The target is the virulence-associated protein VapD from an unclassified Parabacteroides; the sequence used here may be one domain of it.

Target sequence: MHGIYLTFEKSKNASLLKKDICRLLSNNGFKPISDTFYICHDDGLLNIFRVIQSLKENVSFKDYIRDIHAFKMEDFSSFTDIIKE

Starting minibinder, 92 residues: SGEEVDAEVISVTRDGDTLTVTVRVTLPDGTEREVTVTIPADDDYALAYSDDGEYVVFVRIERDENGNVRVRARAYLDPTLAAVEAFFRSLQ

This is the structural model for those sequences.
Amino acid sequence: MHGIYLTFEKSKNASLLKKDICRLLSNNGFKPISDTFYICHDDGLLNIFRVIQSLKENVSFKDYIRDIHAFKMEDFSSFTDIIKE
Amino acid sequence: SGEEVDAEVISVTRDGDTLTVTVRVTLPDGTEREVTVTIPADDDYALAYSDDGEYVVFVRIERDENGNVRVRARAYLDPTLAAVEAFFRSLQ
């Protein structure tokens, strides 16, 4: 199981860029936890490679993304809905 | 980790919409292994794990101006994010 974490530059197009980045990551097996945090529940090693290459090939994404990090994890849970009940 | 090991493409076969690539990997102890990597014919990259999970093979498909397909392979000890990073750096 792999995760992707992103930080973004300021942009007047931030809403559109985040939506397009979300679509790209989702097309490569990553589900959004937030606009900055995505998870692939399967082995995502090739999926990470494809995401990074696609982001690099688009100048708008490459310039908008400040940081991008990937990590391997054994387990993940989101407790957000629980603490908001 | 992310240590590169020797990889040689020994065959490329097309079967309909897929390419089947056979790669010979030479491990640090001199042991030779063969890994088969399957890739969609219109794709540029694929990954395969060894049967024992000890190494990973990346392939890149290059198409020349004559329409010929050339396949490059690189292999890395341990199927880790470090191997992905090393493979990206090798493409420069």
């Amino acid at each position: 199981m792999h995760g992707i974490y992103l930080t973004f530059e300021k942009s007047k197009n931030a809403s559109l860029l985040k939506k397009d980045i979300c679509r790209l990551l989702s097309n490569n097996g990553f589900k959004p936890i937030s606009d900055t945090f995505y998870i692939c529940h399967d082995d995502g090693l090739l999926n990470i490679f494809r995401v990074i290459q696609s982001l690099k090939e688009n100048v708008s994404f490459k310039d908008y993304i400040r940081d991008i990090h990937a990590f391997k994890m054994e387990d993940f849970s989101s407790f957000t809905d629980i603490i908001k009940e | 980790s992310g240590e590169e090991v020797d990889a040689e493409v020994i065959s490329v076969t097309r079967d309909g919409d897929t390419l089947t690539v056979t790669v010979r990997v030479t491990l640090p102890d001199g042991t030779e292994r063969e890994v088969t990597v399957t890739i969609p014919a219109d794709d540029d990259y694929a990954l395969a794990y060894s049967d024992d999970g000890e190494y990973v093979v990346f392939v890149r498909i290059e198409r020349d101006e004559n329409g010929n397909v050339r396949v490059r392979a690189r292999a890395y000890l341990d199927p880790t994010l470090a191997a992905v990073e090393a493979f990206f750096r090798s493409l420069q």

The site centres on a helical stretch of the target bearing hydrophobic L45, L46, I48, F49 and I52, along with R50, Q53 and K56. Loop residues D43 and G44 and strand residues H2, A70, F71 and K72 complete it. The binder faces this surface with a helix, a sheet and nearby loops.

Every structure and effect described here comes from computer prediction, not from measurement.

## Mutant 1: positions 43 and 88

Binder loop residue D43 forms a salt bridge with target R50, while F88, in the binder's helix, rests against target F49, I52 and Q53. What does D43→E + F88→M do?

Result: The pair is predicted to stabilize the complex and becomes the running best. Both new residues keep the same partners. Longer or more flexible side chains may fit more comfortably, but neither mutation can be credited alone.

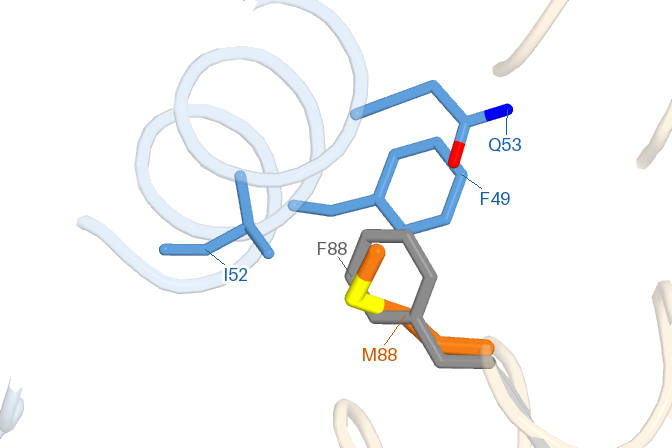
F88→M beside target F49, I52 and Q53, with the old side chain gray, the new one orange and target residues blue. Each close-up shows one of several predicted models, with close polar atoms joined by dashes; some don't hold up in repeat predictions, and the text doesn't count them.

## Mutant 2: position 77

Binder strand residue L77 makes no lasting contact with the target. Does L77→A matter?

Result: Predicted binding is essentially unchanged, so L77 stays. Alanine also makes no contact, which probably explains the indifference.

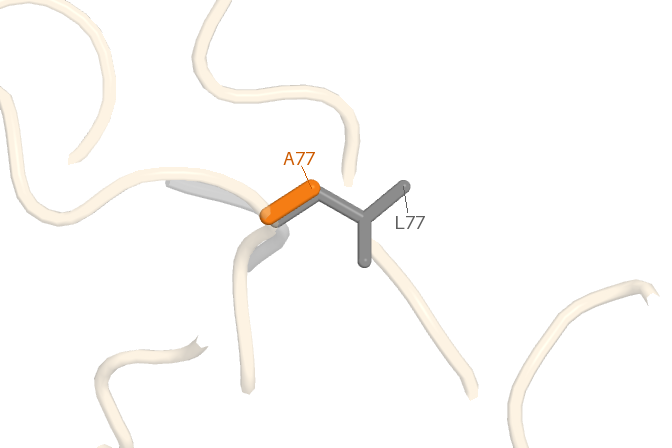
L77→A, with no target residue close enough to draw.

## Mutant 3: positions 84 and 87

In the binder's helix, V84 touches target L45 and F49, and F87 touches target F49. How does V84→I + F87→W fare?

Result: The modelled interface holds level, and neither mutation is kept. The larger residues meet the same partners, and binder Y45 gains a hydrogen bond to target Q53. Extra bulk here seems tolerated but unrewarded.

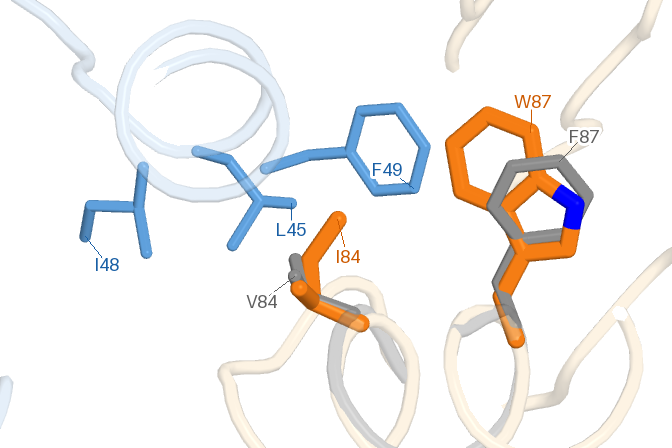
V84→I + F87→W near target L45, I48 and F49.

## Mutant 4: position 56

Binder strand residue V56 has no steady partner on the target. What comes of V56→I?

Result: Little change in affinity is expected, and the running best stands. Isoleucine only grazes target L45, apparently too lightly to matter in this design.

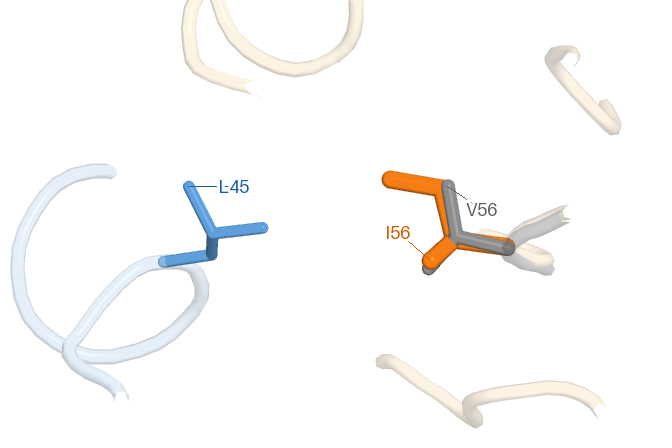
V56→I near target L45.

## Mutant 5: positions 45, 49 and 78

On one binder strand, Y45 lies against target F49, while Y49 touches target L45 and hydrogen-bonds to target D43. Binder loop residue D78 has no regular contact. What follows from Y45→A + Y49→E + D78→H?

Result: The combination is predicted to weaken binding and is dropped. Binder A45 still touches target F49 and H78 makes no contact, but E49 lands near the negative target D43. Repulsion in this pose is a plausible cause, though not an isolated one.

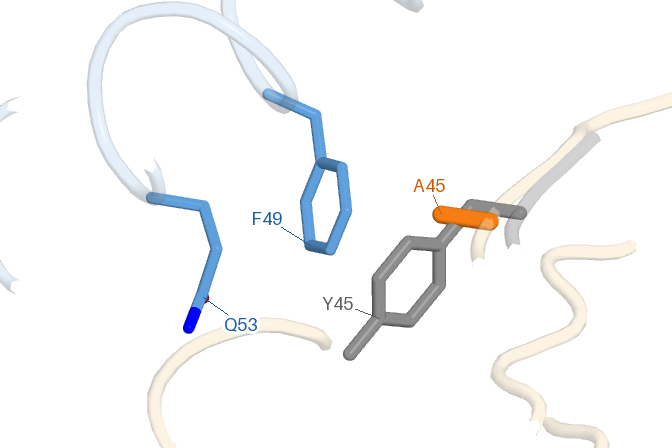
Y45→A beside target F49 and Q53.

## Mutant 6: positions 43, 87 and 91

Binder E43 pairs with target R50, and helix residues F87 and L91 both meet target F49. What is the effect of E43→A + F87→L + L91→V?

Result: The modelled interface deteriorates, so the running best remains. None of the smaller residues holds a contact. Binder L47 shifts from target L45 to F49, and other contacts form, but these apparently cannot replace the lost salt bridge and helix packing.

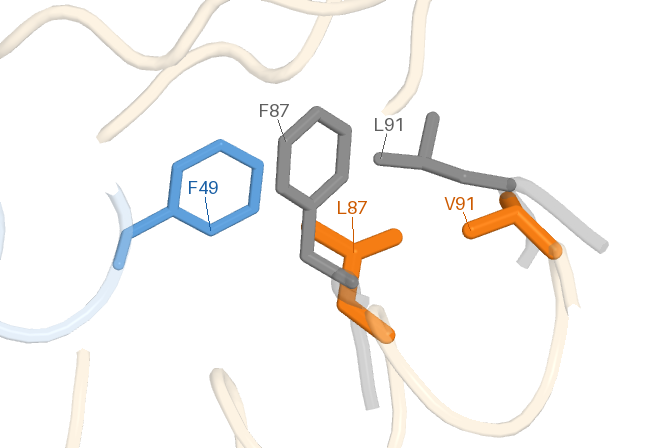
L91→V + F87→L near target F49.

## Mutant 7: positions 80, 88 and 91

Binder loop residue T80 brushes target L45, M88 covers target F49, I52 and Q53, and L91 touches target F49. Where does T80→S + M88→A + L91→F lead?

Result: Predicted stability stays about level, and the mutations are not retained. Binder S80 still brushes target L45, A88 reaches only F49, and L81 loses target I48. Binder F91 also meets target F49 and may offset the losses.

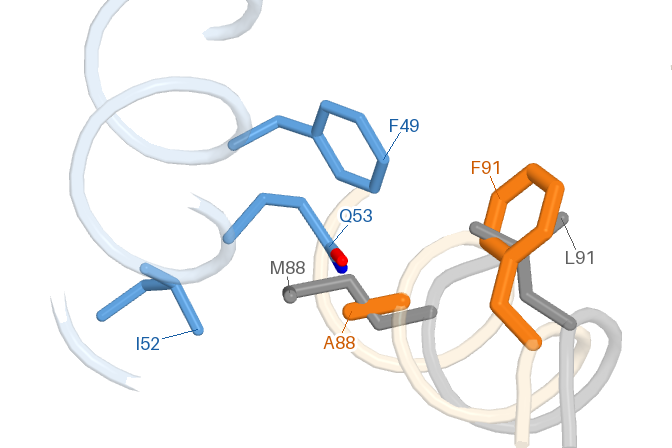
M88→A + L91→F beside target F49, I52 and Q53.

## Mutant 8: position 81

Binder helix residue L81 nestles among target H2, L45, I48, A70 and F71. How does L81→H compare?

Result: It is expected to reduce affinity, and L81 stays. Histidine hydrogen-bonds to target H2 and reaches K72 but loses L45. A polar ring probably suits this largely hydrophobic pocket less well than leucine.

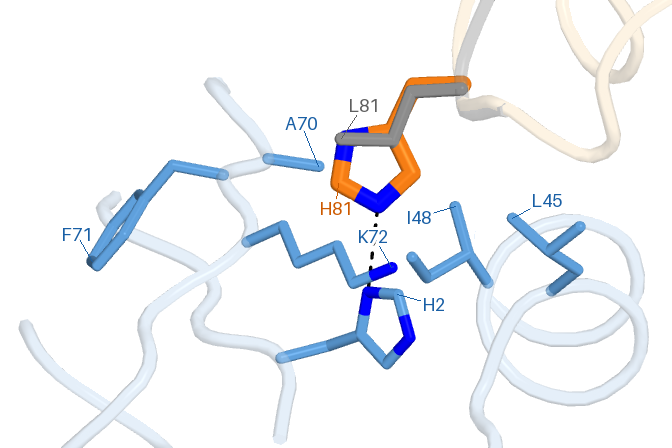
L81→H among target H2, L45, I48, A70, F71 and K72.

## Mutant 9: position 81 again

Binder L81 still occupies the pocket around target L45, I48 and F71. What happens with L81→D?

Result: The mutation is predicted to destabilize the complex severely and is discarded. The binder can no longer be placed reliably. Burying a charge among hydrophobic side chains is the likely cost.

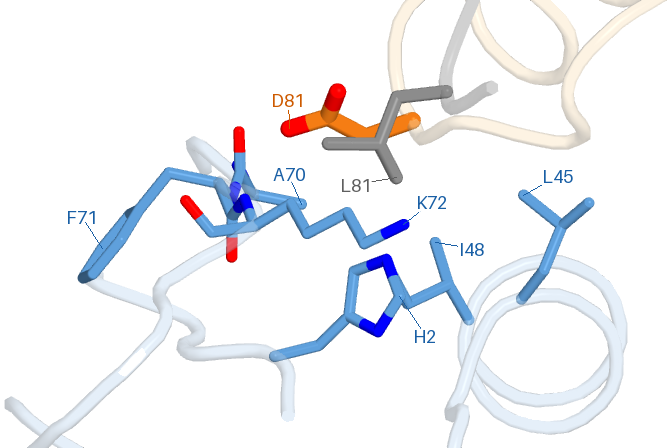
L81→D among target H2, L45, I48, A70, F71 and K72.

## Mutant 10: positions 47, 81 and 87

Binder strand residue L47 lies against target L45 and L46, L81 fills its pocket, and F87 meets target F49. What does L47→I + L81→G + F87→Y bring?

Result: Binding is predicted to weaken greatly, with no trustworthy pose, and the set is rejected. Glycine would leave the pocket empty, making it the leading suspect, although the other mutations may contribute.

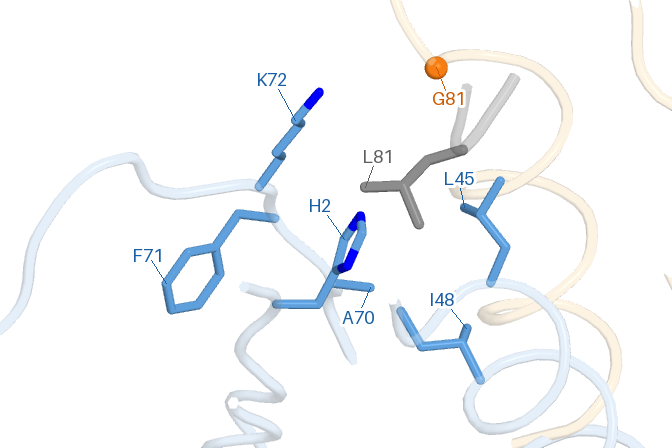
L81→G laid onto the earlier design's pose, among target H2, L45, I48, A70, F71 and K72.

## Mutant 11: positions 46, 49 and 73

In the binder's sheet, A46 skims target L46, Y49 contacts target D43 and L45, and A73 has no steady partner. How does A46→W + Y49→E + A73→V perform?

Result: The modelled interface improves, giving a new running best. Binder W46 lies against target L46 and R50, and E49 now hydrogen-bonds to the backbone of target L45. Binder V73 makes no contact, Y45 gains target Q53, and L91 leaves target F49. Tryptophan's broad ring is an appealing explanation, but it is not tested alone.

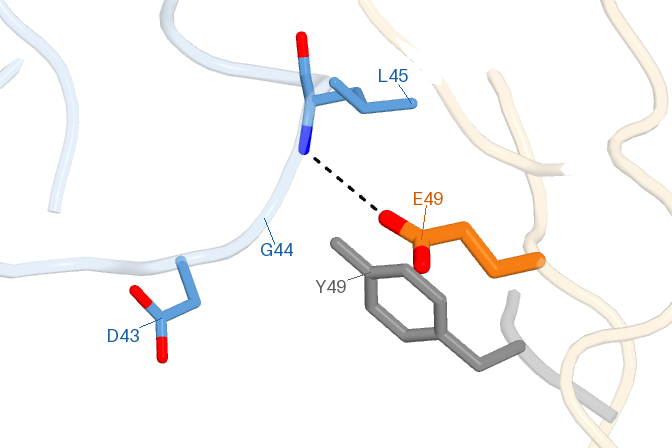
Y49→E beside target D43, G44 and L45.

## Mutant 12: positions 43, 45 and 79

Binder E43 bridges to target R50, Y45 touches target F49 and Q53, and loop residue P79 grazes target L45. What results from E43→N + Y45→F + P79→H?

Result: Affinity is expected to fall, and none is adopted. Binder N43 offers target R50 only a hydrogen bond, and F45 loses target Q53. Binder H79 touches target L45 and bonds to target D43, while E49 loses its backbone bond and sits near that same aspartate. The lost charge pair and the new repulsion may both count.

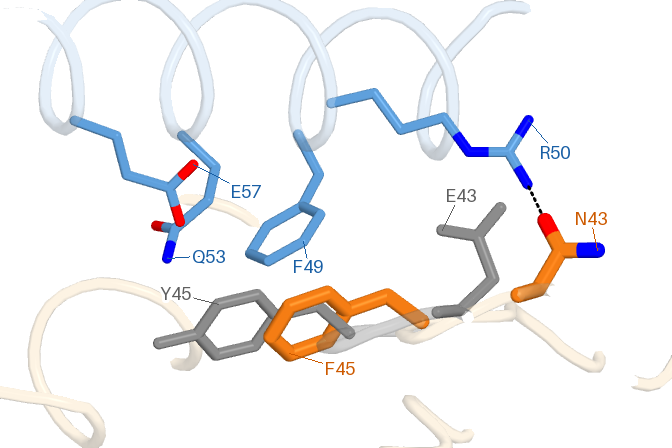
Y45→F + E43→N near target F49, R50, Q53 and E57.

## Mutant 13: positions 49 and 88

Binder E49 bonds to the backbone of target L45, and M88 spans target F49, I52 and Q53. What about E49→Y + M88→S?

Result: The modelled interface is about as good as before, so E49 and M88 remain. Tyrosine recovers its contacts with target D43 and L45, serine reaches only target F49, and binder L91 returns to that ring. Both positions appear accommodating, unless opposing effects cancel.

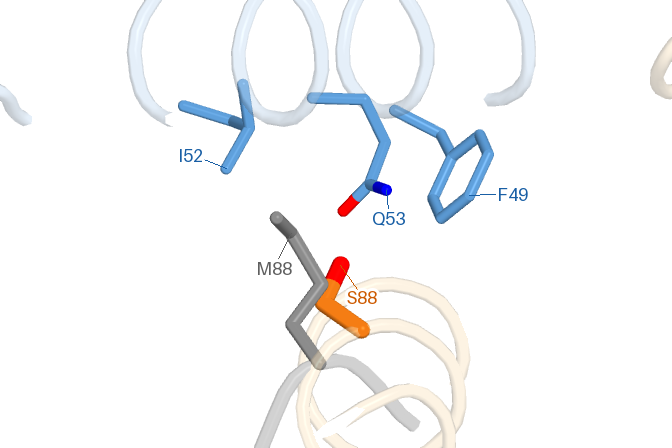
M88→S beside target F49, I52 and Q53.

## Mutant 14: position 43

Binder E43 holds its salt bridge with target R50. What does E43→W do on its own?

Result: A large drop in affinity is expected, and glutamate stays. Tryptophan rests against target R50, and binder L47 gains target F49, but the charge pair is gone. Together with the alanine and asparagine mutants, this suggests an acid is preferred here; bulk may add to the penalty.

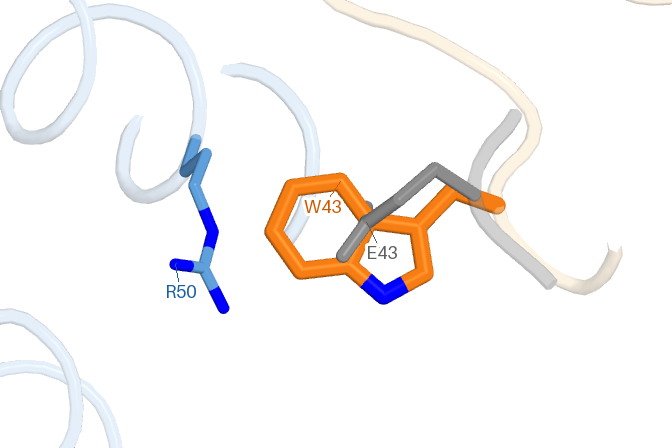
E43→W beside target R50.

## Mutant 15: positions 58 and 81

Binder strand residue F58 makes glancing contact with target F49, and L81 sits against target H2, L45, I48, A70 and F71. How does F58→D + L81→M turn out?

Result: The modelled interface deteriorates sharply, leaving no dependable pose, and the pair is set aside. Aspartate may disrupt the binder's own hydrophobic packing, or methionine may fit the pocket poorly; this mutant cannot tell them apart.

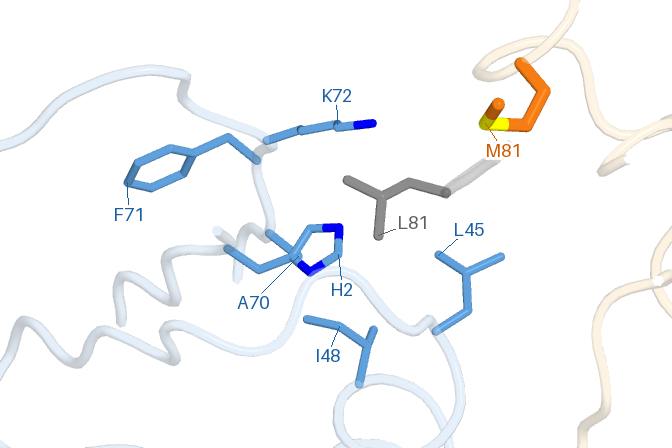
L81→M laid onto the earlier design's pose, among target H2, L45, I48, A70, F71 and K72.

## Mutant 16: position 80

Binder T80, just before the helix, lightly touches target L45. What is the consequence of T80→I?

Result: It is predicted to weaken binding drastically and is not kept. The binder's placement becomes uncertain, which so light a contact does not explain. Since serine is tolerated in mutant 7, a small hydroxyl side chain may help cap the start of the helix.

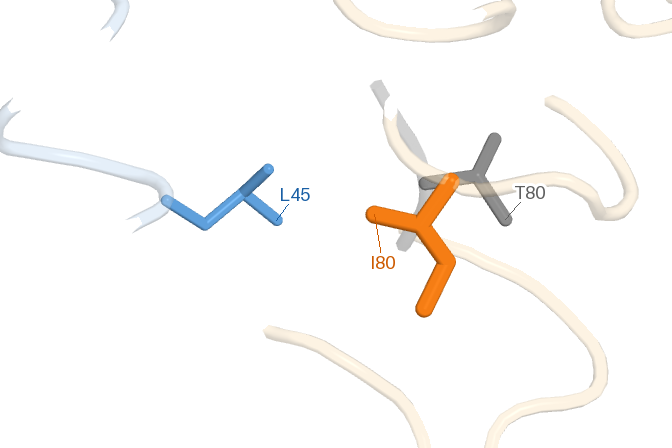
T80→I near target L45.

## Mutant 17: position 45

Binder Y45 rests against target F49 and Q53. What does Y45→A do alone?

Result: The mutation is predicted to strengthen binding and joins the running best. Binder A45 makes a backbone hydrogen bond with target Q53, and L47 gains target F49. Removing the ring may let the strand settle closer. Mutant 5 includes the same mutation, so its setback probably reflects the accompanying mutations or the different background.

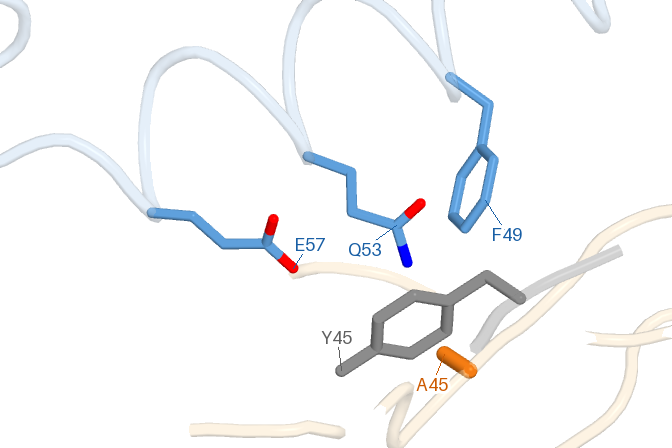
Y45→A beside target F49, Q53 and E57.

## Mutant 18: position 45 again

Binder A45 now has a backbone hydrogen bond with target Q53. How does A45→R fare?

Result: Arginine is predicted to destabilize the complex, so alanine stays. The hydrogen bond survives, and the contacts give no clear cause. Bulk, or positive charge near target R50 and K56, could be responsible.

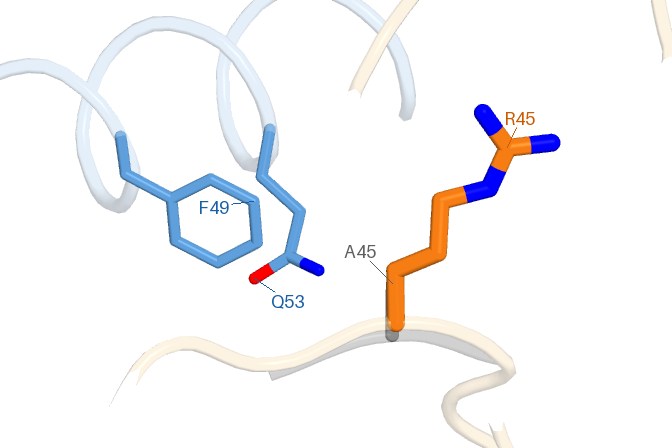
A45→R beside target F49 and Q53.

## Mutant 19: position 56

In the current design, binder V56 touches target L46. What does V56→I do in this setting?

Result: It is expected to enhance affinity and becomes the running best. Isoleucine merely brushes target L45, so the contacts do not account for the gain. The same mutation is neutral in mutant 4, suggesting that its value depends on its surroundings.

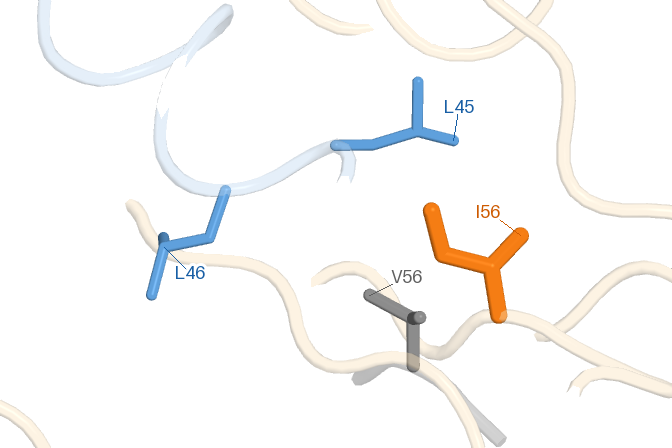
V56→I near target L45 and L46.

## The overall best

Mutant 19 is the overall best, carrying D43→E + Y45→A + A46→W + Y49→E + V56→I + A73→V + F88→M. Its pose is modelled with confidence, and it is predicted to bind far more strongly than the starting design.

Final sequence: SGEEVDAEVISVTRDGDTLTVTVRVTLPDGTEREVTVTIPADEDAWLAESDDGEYIVFVRIERDENGNVRVRVRAYLDPTLAAVEAFMRSLQ

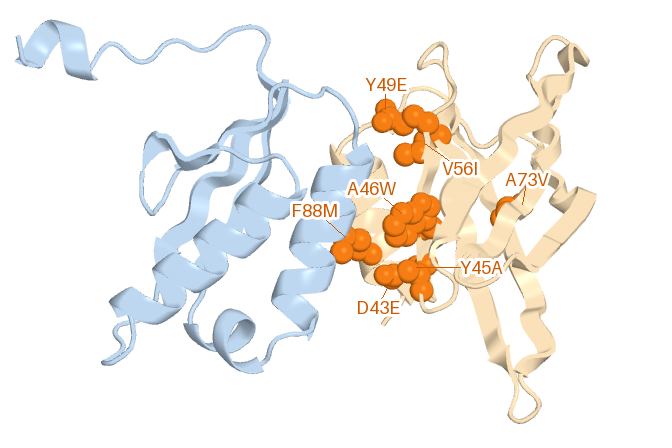
The whole final complex, with the target pale blue, the binder pale orange and side chains that differ from the start as orange spheres.

## What this target wants

The predictions favor hydrophobic coverage of the target's helix. Binder L81 fills the pocket formed by target H2, L45, I48, A70 and F71, and no tested replacement matches it. Binder V84, F87 and M88 surround target F49, though position 88 tolerates smaller residues in combination with other mutations. From the sheet, binder L47 covers target L45, L46 and F49, W46 lies against target L46 and R50, and E49 bonds to the backbone of target L45, with tyrosine a possible alternative.

They also favor alanine at binder position 45, isoleucine at 56 in this background, and a small hydroxyl residue at 80. An acid is preferred at binder position 43, although its salt bridge with target R50 is not among the final model's steady contacts.

The predictions argue against a polar or charged residue at binder position 81, tryptophan at 43, arginine at 45 and isoleucine at 80. More tentatively, they disfavor emptying the position 81 pocket or leaving a binder acid close to target D43.